The binder covers one face of a bacterial acylphosphatase, where a glycine-rich loop leads into a helix bearing arginines and hydrophobic side chains, next to the protein's C-terminal strand. The binder is a nanobody, and residues are numbered sequentially along each chain rather than by an antibody scheme. None of these designs has been made or assayed, so all structures and outcomes are computed.

Target sequence: MQDGPRTSLQARIQGRVQGVGFRFFVLREARGLGLTGTVANRPDGSVEVKAAGGREALEELLGRLRRGPTLSRVDHVEVQWDIPLPDMSEFTIEF

Starting nanobody: QVQLVESGGGLVQAGGSLRLSCAASGSTFSFFATGWYRQAPGKQRDFLAVILVDGITSYADSVKGRFTISRDNAKNTAYLQMNSLKVEDTAVYYCAAGDEDGDELDYWGQGTQVTVSS

Here is the predicted structure of the unmutated complex.
């Protein structure tokens, strides 16, 4: 159920991150880590991730976001921890 | 170029079920993420479901538990099983597909009408 203290984060990923499969990558990685949340493209060209779960799993996700999928180039990741998020039962992709 | 053709739409009473099909031609469906969307008159197009090449699925909250996306690679066809239909599910339903290395589902069908009556 919990892998360490439960918390949340919101990340905004900047770089060449749209059009490179980033949202599908995040969906797969977050599901594999047992996290709930969402991933979406933003109009400014960034990818936004909101995720909730164990702190250790969230830190692992963040590391994966900083690397990104093969075709991406991640220039910057802005992170805010402990963001209030609605209860979500799974990780979903927004189009 | 991939061409997508939806079928299986029609008139159904509330509480009923309907299965939509999306046949692909011009390329093999098994290499694409495939999704379903709908658009009611005067509203924006809504995402419903997606299935990835490896079989991972994701659903919009509005249809979770009622709709199931699936794919039959041998028939080059994707499906949307719709159960417990409601009047608010009335819309044109679109099949879409795209490369998982891309950002969007770039290939779209022309749509099939689903009308749910009370």
């Amino acid at each position: 159920m919990q892998d360490g203290p439960r918390t949340s984060l919101q990340a905004r990923i900047q770089g060449r991150v749209q059009g490179v499969g980033f949202r599908f990558f995040v969906l797969r990685e977050a599901r594999g880590l047992g996290l709930t949340g969402t991933v979406a493209n933003r109009p400014d060209g960034s990818v936004e991730v909101k995720a909730a779960g164990g702190r250790e799993a969230l830190e692992e996700l963040l590391g994966r976001l900083r690397r990104g999928p093969t075709l991406s180039r991640v220039d910057h990741v802005e992170v805010q921890w402990d963001i209030p998020l609605p209860d979500m039962s799974e990780f979903t992709i927004e189009f | 170029q991939v061409q997508l053709v939806e079928s299986g739409g029609g008139l159904v009473q509330a509480g009923g079920s309907l299965r939509l099909s999306c046949a692909a031609s011009g390329s093999t469906f098994s290499f694409f993420a495939t999704g379903w969307y709908r658009q009611a008159p005067g509203k924006q197009r809504d995402f419903l479901a997606v299935i990835l090449v490896d079989g991972i699925t994701s659903y919009a909250d509005s249809v979770k538990g009622r709709f199931t996306i699936s794919r039959d690679n041998a028939k080059n066809t994707a499906y949307l099983q719709m159960n417990s239909l409601k009047v608010e599910d009335t819309a044109v339903y679109y099949c879409a597909a795209g490369d998982e290395d891309g950002d969007e589902l770039d290939y779209w069908g022309q749509g099939t009408q689903v009308t749910v009556s009370s």

In the starting model, the binder's CDR3 lies along the target's loop and the start of its helix, and CDR2 meets the helix farther on. Framework residues reach the target's Glu90 and Phe95. Each step introduces mutations into the running best, initially this design.

The first step is Gly102Thr in CDR3. Once this variant is adopted, the binder is predicted to bind the target much more tightly. Threonine, like glycine, only grazes the target's Gly19, Val20 and Gly21, though the binder's Leu52 gains contact with target Arg28. The local contacts do not explain so large a gain; a branched residue may restrain the loop in a useful shape. The mutation is carried forward.

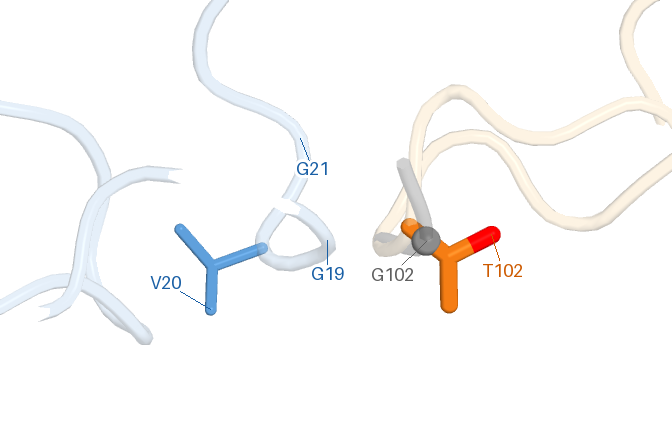
Gly102Thr beside target Gly19, Val20 and Gly21, with the old side chain gray, the new one orange and target residues blue. The close-ups each come from a single predicted structure, whose polar contacts are dashed; only those that persist from model to model count as bonds in the text.

In the Ile56Leu variant, altered in CDR2, the modelled bond with the target is about as strong as in the running best. Leucine retains isoleucine's contacts with target Leu27 and Arg28 and adds Arg31. Elsewhere, the binder's Leu52 leaves Leu27, its Leu105 leaves Phe95, and its Glu104 loses a salt bridge to Arg23. These gains and losses may cancel, and the running best stands.

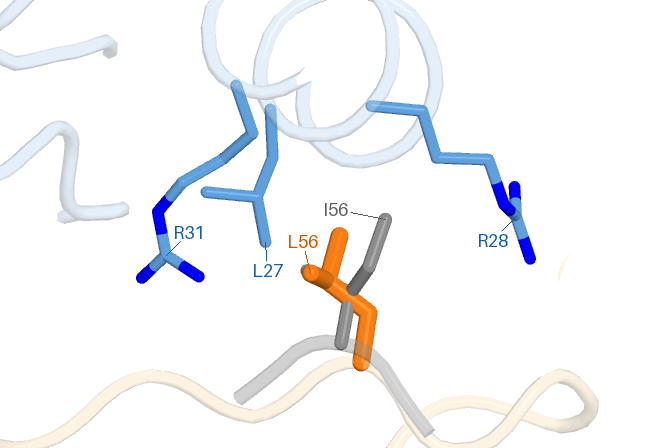
Ile56Leu with target Leu27, Arg28 and Arg31.

Against the running best, Val53Tyr and Ser58Met in CDR2 with Leu105Ser in CDR3 are predicted to leave a far poorer binder. Tyrosine, like valine, hardly reaches target Arg28. Methionine gives up serine's hydrogen bond to the target's Ile93 backbone and leans on Leu27 and Arg31, while Ser105 loses leucine's contact with Phe95. The binder's Tyr37 and Phe47 form new contacts along the target strand, and its Ile56 leaves the helix. This rearrangement may be the cost, but no single mutation can be blamed.

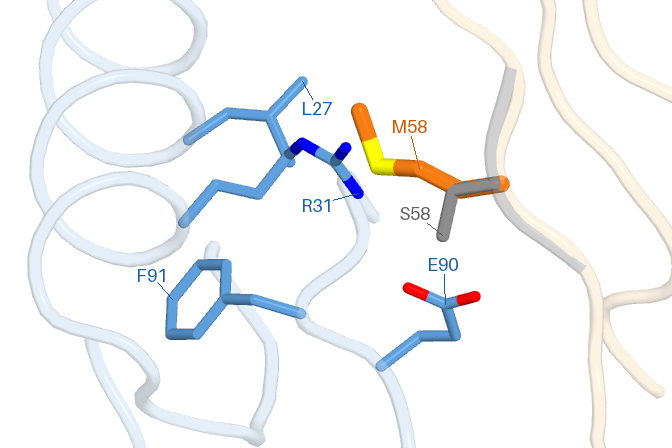
Ser58Met with target Leu27, Arg31, Glu90 and Phe91, the old binder superposed on the new pose.

With Leu52Ala, Asp54Trp and Asp101Trp in place, the binder is expected to bind much more loosely. No reliable docked arrangement emerges, so only the former contacts are known. Leu52 lies against target Phe24, Leu27 and Arg28, Asp54 pairs with Arg28, and Asp101 touches Leu71 and makes a backbone hydrogen bond with Gly21. Shrinking a central hydrophobic residue while adding two bulky rings plausibly spoils the fit.

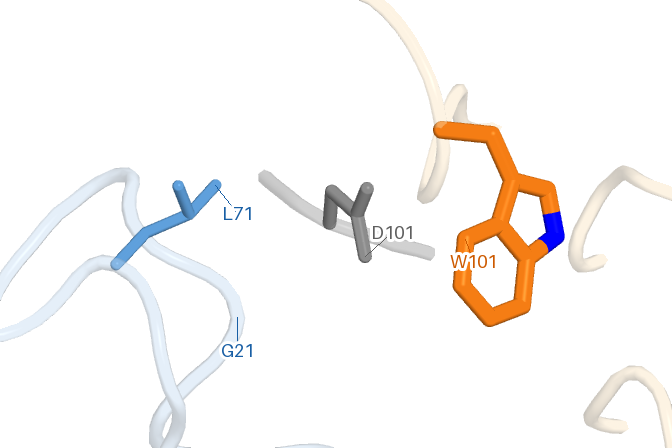
Asp101Trp with target Gly21 and Leu71, the variant superposed on the earlier pose.

In the variant combining Thr57Asn, Asp101Gly and Asp103Pro, the computed bond is far weaker than in the running best. Asn57 keeps the backbone hydrogen bond to target Arg31, but Gly101 loses the one to Gly21. Asp103 normally nestles against the target's Gly21, Arg23 and Phe24, hydrogen bonds to the backbone of Phe22 and Arg23, and forms a salt bridge with Arg23. Proline, lacking both a carboxylate and an amide hydrogen, merely brushes Gly19. The CDR3 losses are the likelier cause.

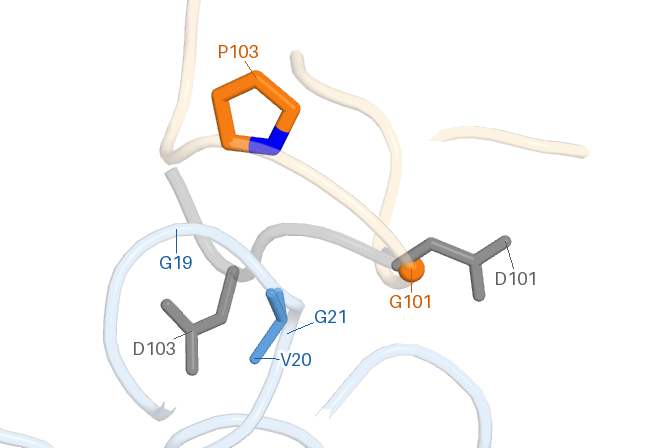
Asp103Pro and Asp101Gly with target Gly19, Val20 and Gly21, the old binder superposed on the new pose.

Asp54Glu, Tyr59Asn and Thr102Glu together are predicted to make a much poorer binder than the running best. Glu54 preserves the salt bridge with target Arg28, position 59 stays at the margin near Thr92, and Glu102 skims the target loop as threonine does. The contacts offer no explanation, although Glu102 adds another negative charge to an already acidic CDR3.

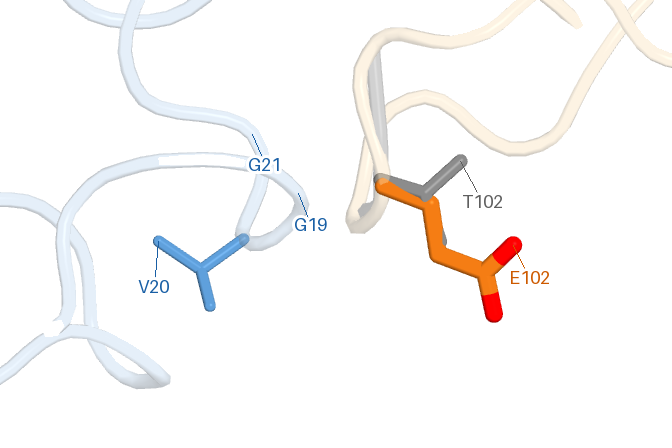
Thr102Glu with target Gly19, Val20 and Gly21.

Once Asp103Leu alone is introduced, predicted binding is much looser. The variant cannot be placed on the target with confidence. Aspartate sits at the start of the target helix, where exposed backbone amides and Arg23 favor a negative charge. Leucine is similar in shape but can neither accept those hydrogen bonds nor form the salt bridge, which suggests that the carboxylate anchors the complex.

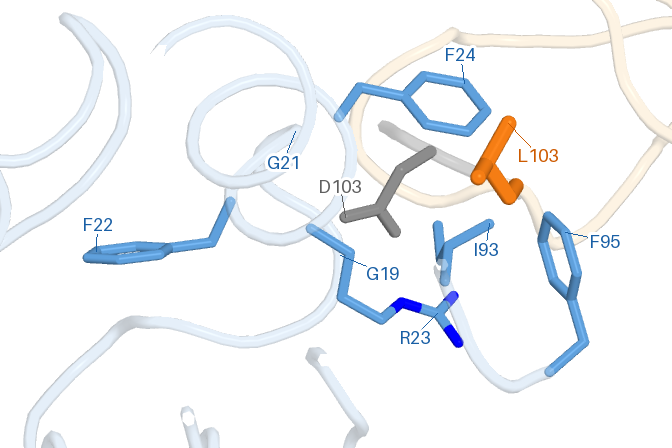
Asp103Leu with target Gly21, Phe22, Arg23, Phe24 and nearby residues, the variant superposed on the earlier pose.

With Thr57Gln, Asp103Val and Leu105Glu, the modelled bond is far weaker than in the running best. Gln57 retains the backbone hydrogen bond to target Arg31, but neither Val103 nor Glu105 holds a lasting contact. The binder shifts, and its Ser58 loses the bond to target Ile93. Removal of the carboxylate at 103 could account for this, though the other mutations may contribute.

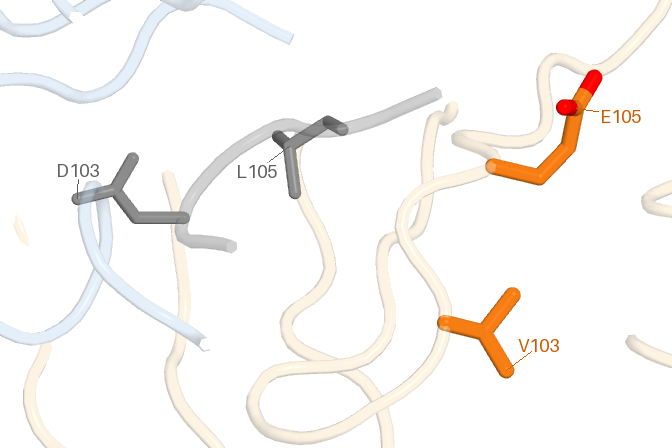
Asp103Val and Leu105Glu, the old binder superposed on the new pose, with no target residue near enough to draw.

Against the running best, Asp54Leu, Ile56Leu and Ser58Asn are predicted to give a far poorer binder. Leu54 forfeits the salt bridge to target Arg28, while Asn58 keeps the hydrogen bond to Ile93 and adds contact with Thr92. Leu56 makes the same contacts as when it was tried alone, to little effect. Suspicion therefore falls on the lost charge at 54 or the larger side chain at 58.

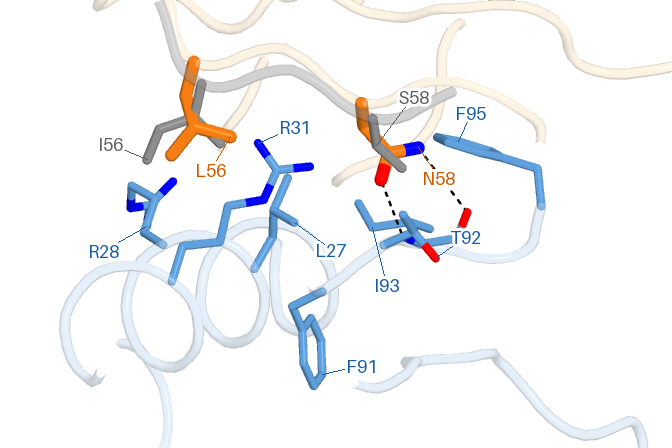
Ser58Asn and Ile56Leu with target Leu27, Arg28, Arg31, Thr92, Ile93 and nearby residues.

Once Val53Thr, Glu100Asp and Glu104Ile are adopted, the binder is expected to bind more tightly. Threonine is close to valine in shape but offers a hydroxyl, and it hydrogen bonds to target Arg28. Asp100 keeps glutamate's contact with Phe24 and salt bridge to Arg28. Ile104 gives up a salt bridge to Arg23, yet the binder's Thr102 gains a backbone hydrogen bond with Gly21. The new hydrogen bonds may explain the gain, which cannot be assigned to one mutation. All three are carried forward into the new running best.

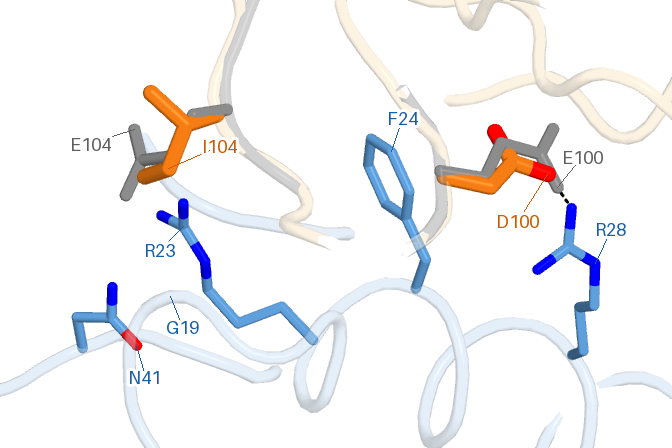
Glu100Asp and Glu104Ile with target Gly19, Arg23, Phe24, Arg28 and Asn41.

In the Thr53Arg, Asp54Asn and Tyr59Ile variant, the computed bond is weaker than in the running best. Arg53 loses the hydrogen bond to target Arg28, neutral Asn54 loses the salt bridge, and Ile59 remains peripheral. Removing a negative charge and adding a positive one near Arg28 probably makes CDR2 less complementary to the helix.

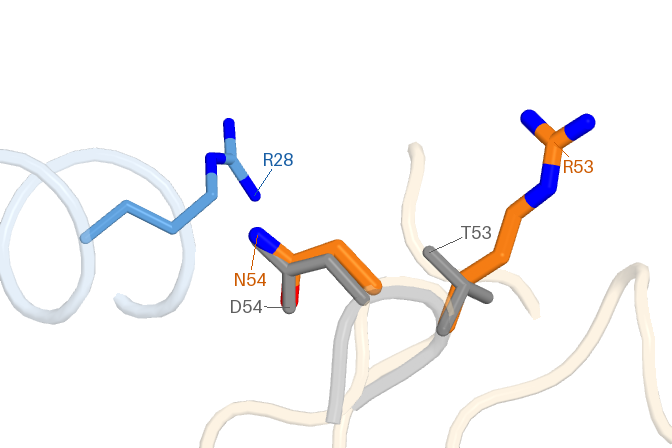
Asp54Asn and Thr53Arg with target Arg28.

Ile56Lys, Asp101Ser and Leu105Val are predicted to leave the binder far poorer than the running best. No dependable pose is found. Lysine replaces a hydrophobic residue lying against target Leu27 and Arg28, and might be repelled by the helix's arginines. Serine replaces the aspartate that meets Gly21 and Leu71, while Leu105 has only slight contact with Phe95 to lose. Their separate effects are unresolved.

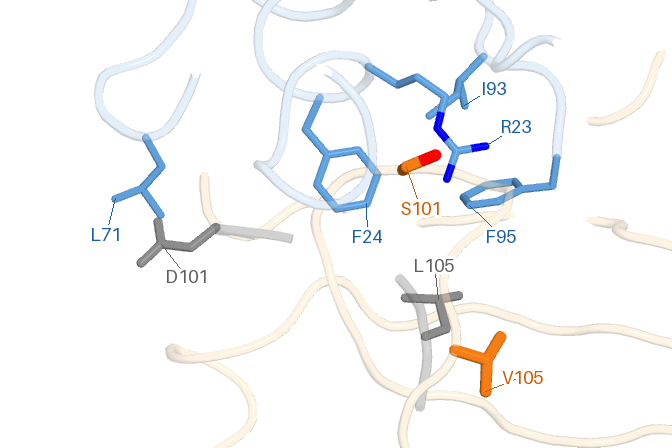
Asp101Ser and Leu105Val with target Arg23, Phe24, Leu71, Ile93 and Phe95, the variant superposed on the earlier pose.

With Asp54Glu, Ile56Val and Asp100Gly, modelled binding is much looser. Glu54 still pairs with target Arg28, but the shorter Val56 reaches only Leu27, and Gly100 loses both the Phe24 contact and the Arg28 salt bridge. The binder's Thr53 also lets go of Arg28. Stripping partners from this arginine is a likely cause.

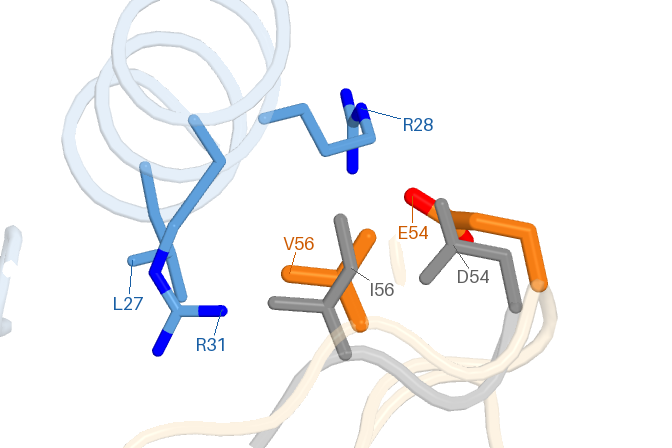
Ile56Val and Asp54Glu with target Leu27, Arg28 and Arg31.

For Ser58Gln, Asp103Thr and Leu105Phe, the predicted bond is far weaker than in the running best. The model settles on no trustworthy complex. The mutations replace the serine bonded to target Ile93, the aspartate anchored at Arg23 and a leucine at the fringe of Phe95. Threonine is polar but uncharged, so the result fits a need for the carboxylate at 103 without isolating it.

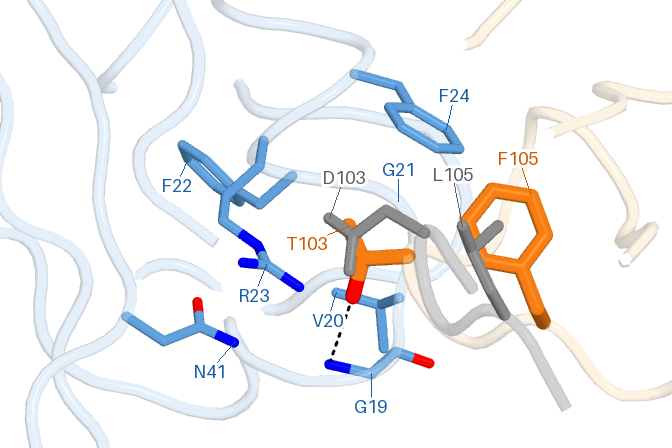
Asp103Thr and Leu105Phe with target Gly19 through Phe24 and Asn41.

Against the running best, Ser58Lys alone is predicted to leave a much poorer binder. Its placement on the target becomes uncertain. Serine hydrogen bonds to the target's Ile93 backbone at short range, and lysine may be too long for that space or repelled by nearby Arg31. A size limit would also fit the variants with methionine, asparagine and glutamine here, although each carries other mutations.

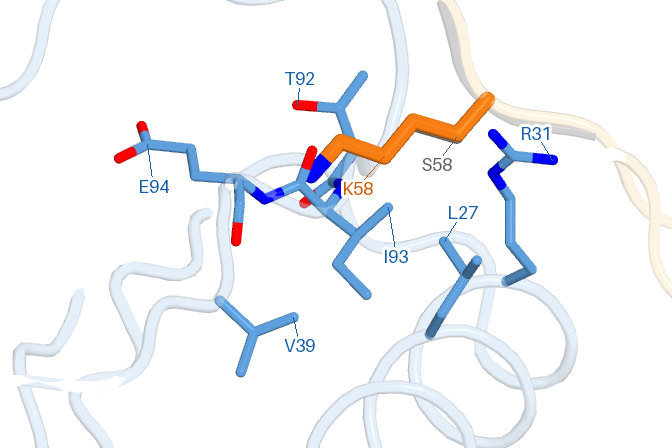
Ser58Lys with target Leu27, Arg31, Thr92, Ile93 and nearby residues, the variant superposed on the earlier pose.

Once Leu105Phe is introduced by itself, the binder is expected to bind about as before. The ring rests against target Phe95, which leucine only grazes, and the binder's Ile104 gains contact with Gly19. These additions appear to matter little, so the running best stands. The earlier loss involving Phe105 thus probably arises at 58 or 103.

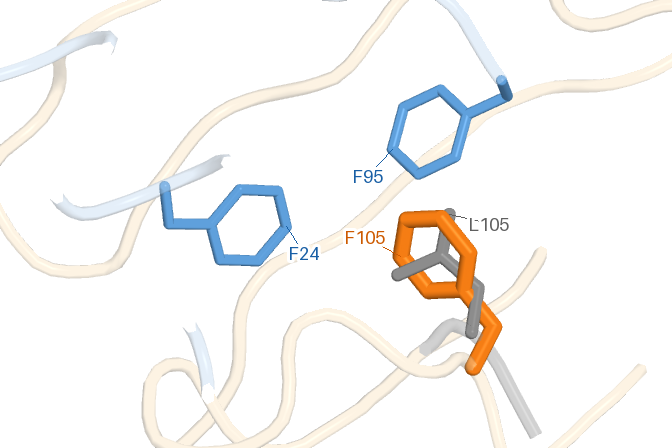
Leu105Phe with target Phe24 and Phe95.

With Phe31Asp and Phe32Tyr in the binder's CDR1 and Ile56Leu in CDR2, the computed bond is about as strong as in the running best. Neither CDR1 position holds a steady target contact before or after. Leu56 again adds target Arg31, while the binder's Thr53 loses its hydrogen bond to Arg28, possibly an even exchange. These mutations are not kept.

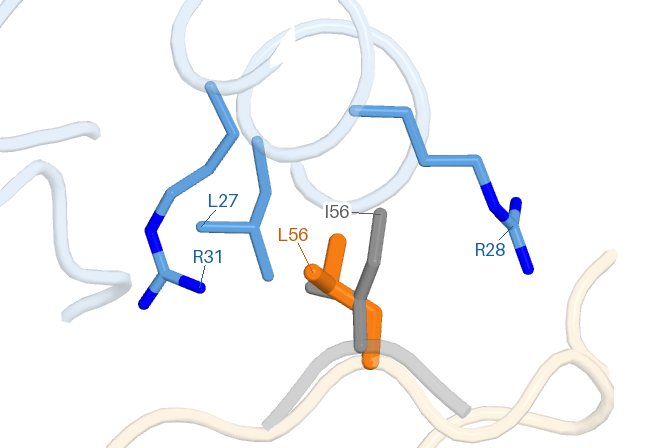
Ile56Leu with target Leu27, Arg28 and Arg31.

The best design overall carries Val53Thr, Glu100Asp, Gly102Thr and Glu104Ile. It has a confidently modelled interface and is predicted to bind far better than the starting nanobody.

Final sequence: QVQLVESGGGLVQAGGSLRLSCAASGSTFSFFATGWYRQAPGKQRDFLAVILTDGITSYADSVKGRFTISRDNAKNTAYLQMNSLKVEDTAVYYCAAGDDDTDILDYWGQGTQVTVSS

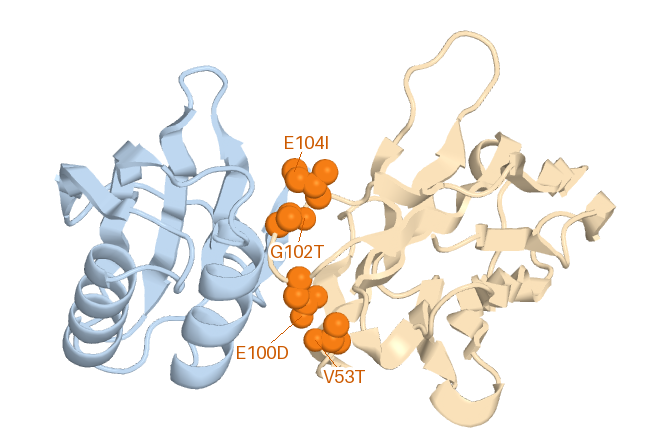
The final complex, with the target pale blue, the binder pale orange and side chains that differ from the start as orange spheres.

The predictions favor a binder that answers this target's arginines with acidic and small polar side chains. The clearest needs are aspartate at binder position 103, against target Arg23 and the adjoining backbone, and a small hydrogen-bonding serine at 58, against target Ile93. Threonine is preferred to glycine at 102, and in the final design it joins Asp101 in backbone bonding to target Gly21. Grouped mutations suggest surrounding target Arg28 with the binder's Thr53, Asp54 and Asp100.

Hydrophobic residues complete the modelled interface: the binder's Ala33, Leu52 and Ile56 cover the target's Phe24 and Leu27, and its Phe47 and Val50 meet Phe95. Leucine at 56, phenylalanine at 105 and the tested changes at binder positions 31 and 32 are tolerated without evident benefit. The predictions argue against removing the charge at 103 or lengthening the side chain at 58 and, less directly, against stripping acids from around target Arg28 or placing positive charge beside it.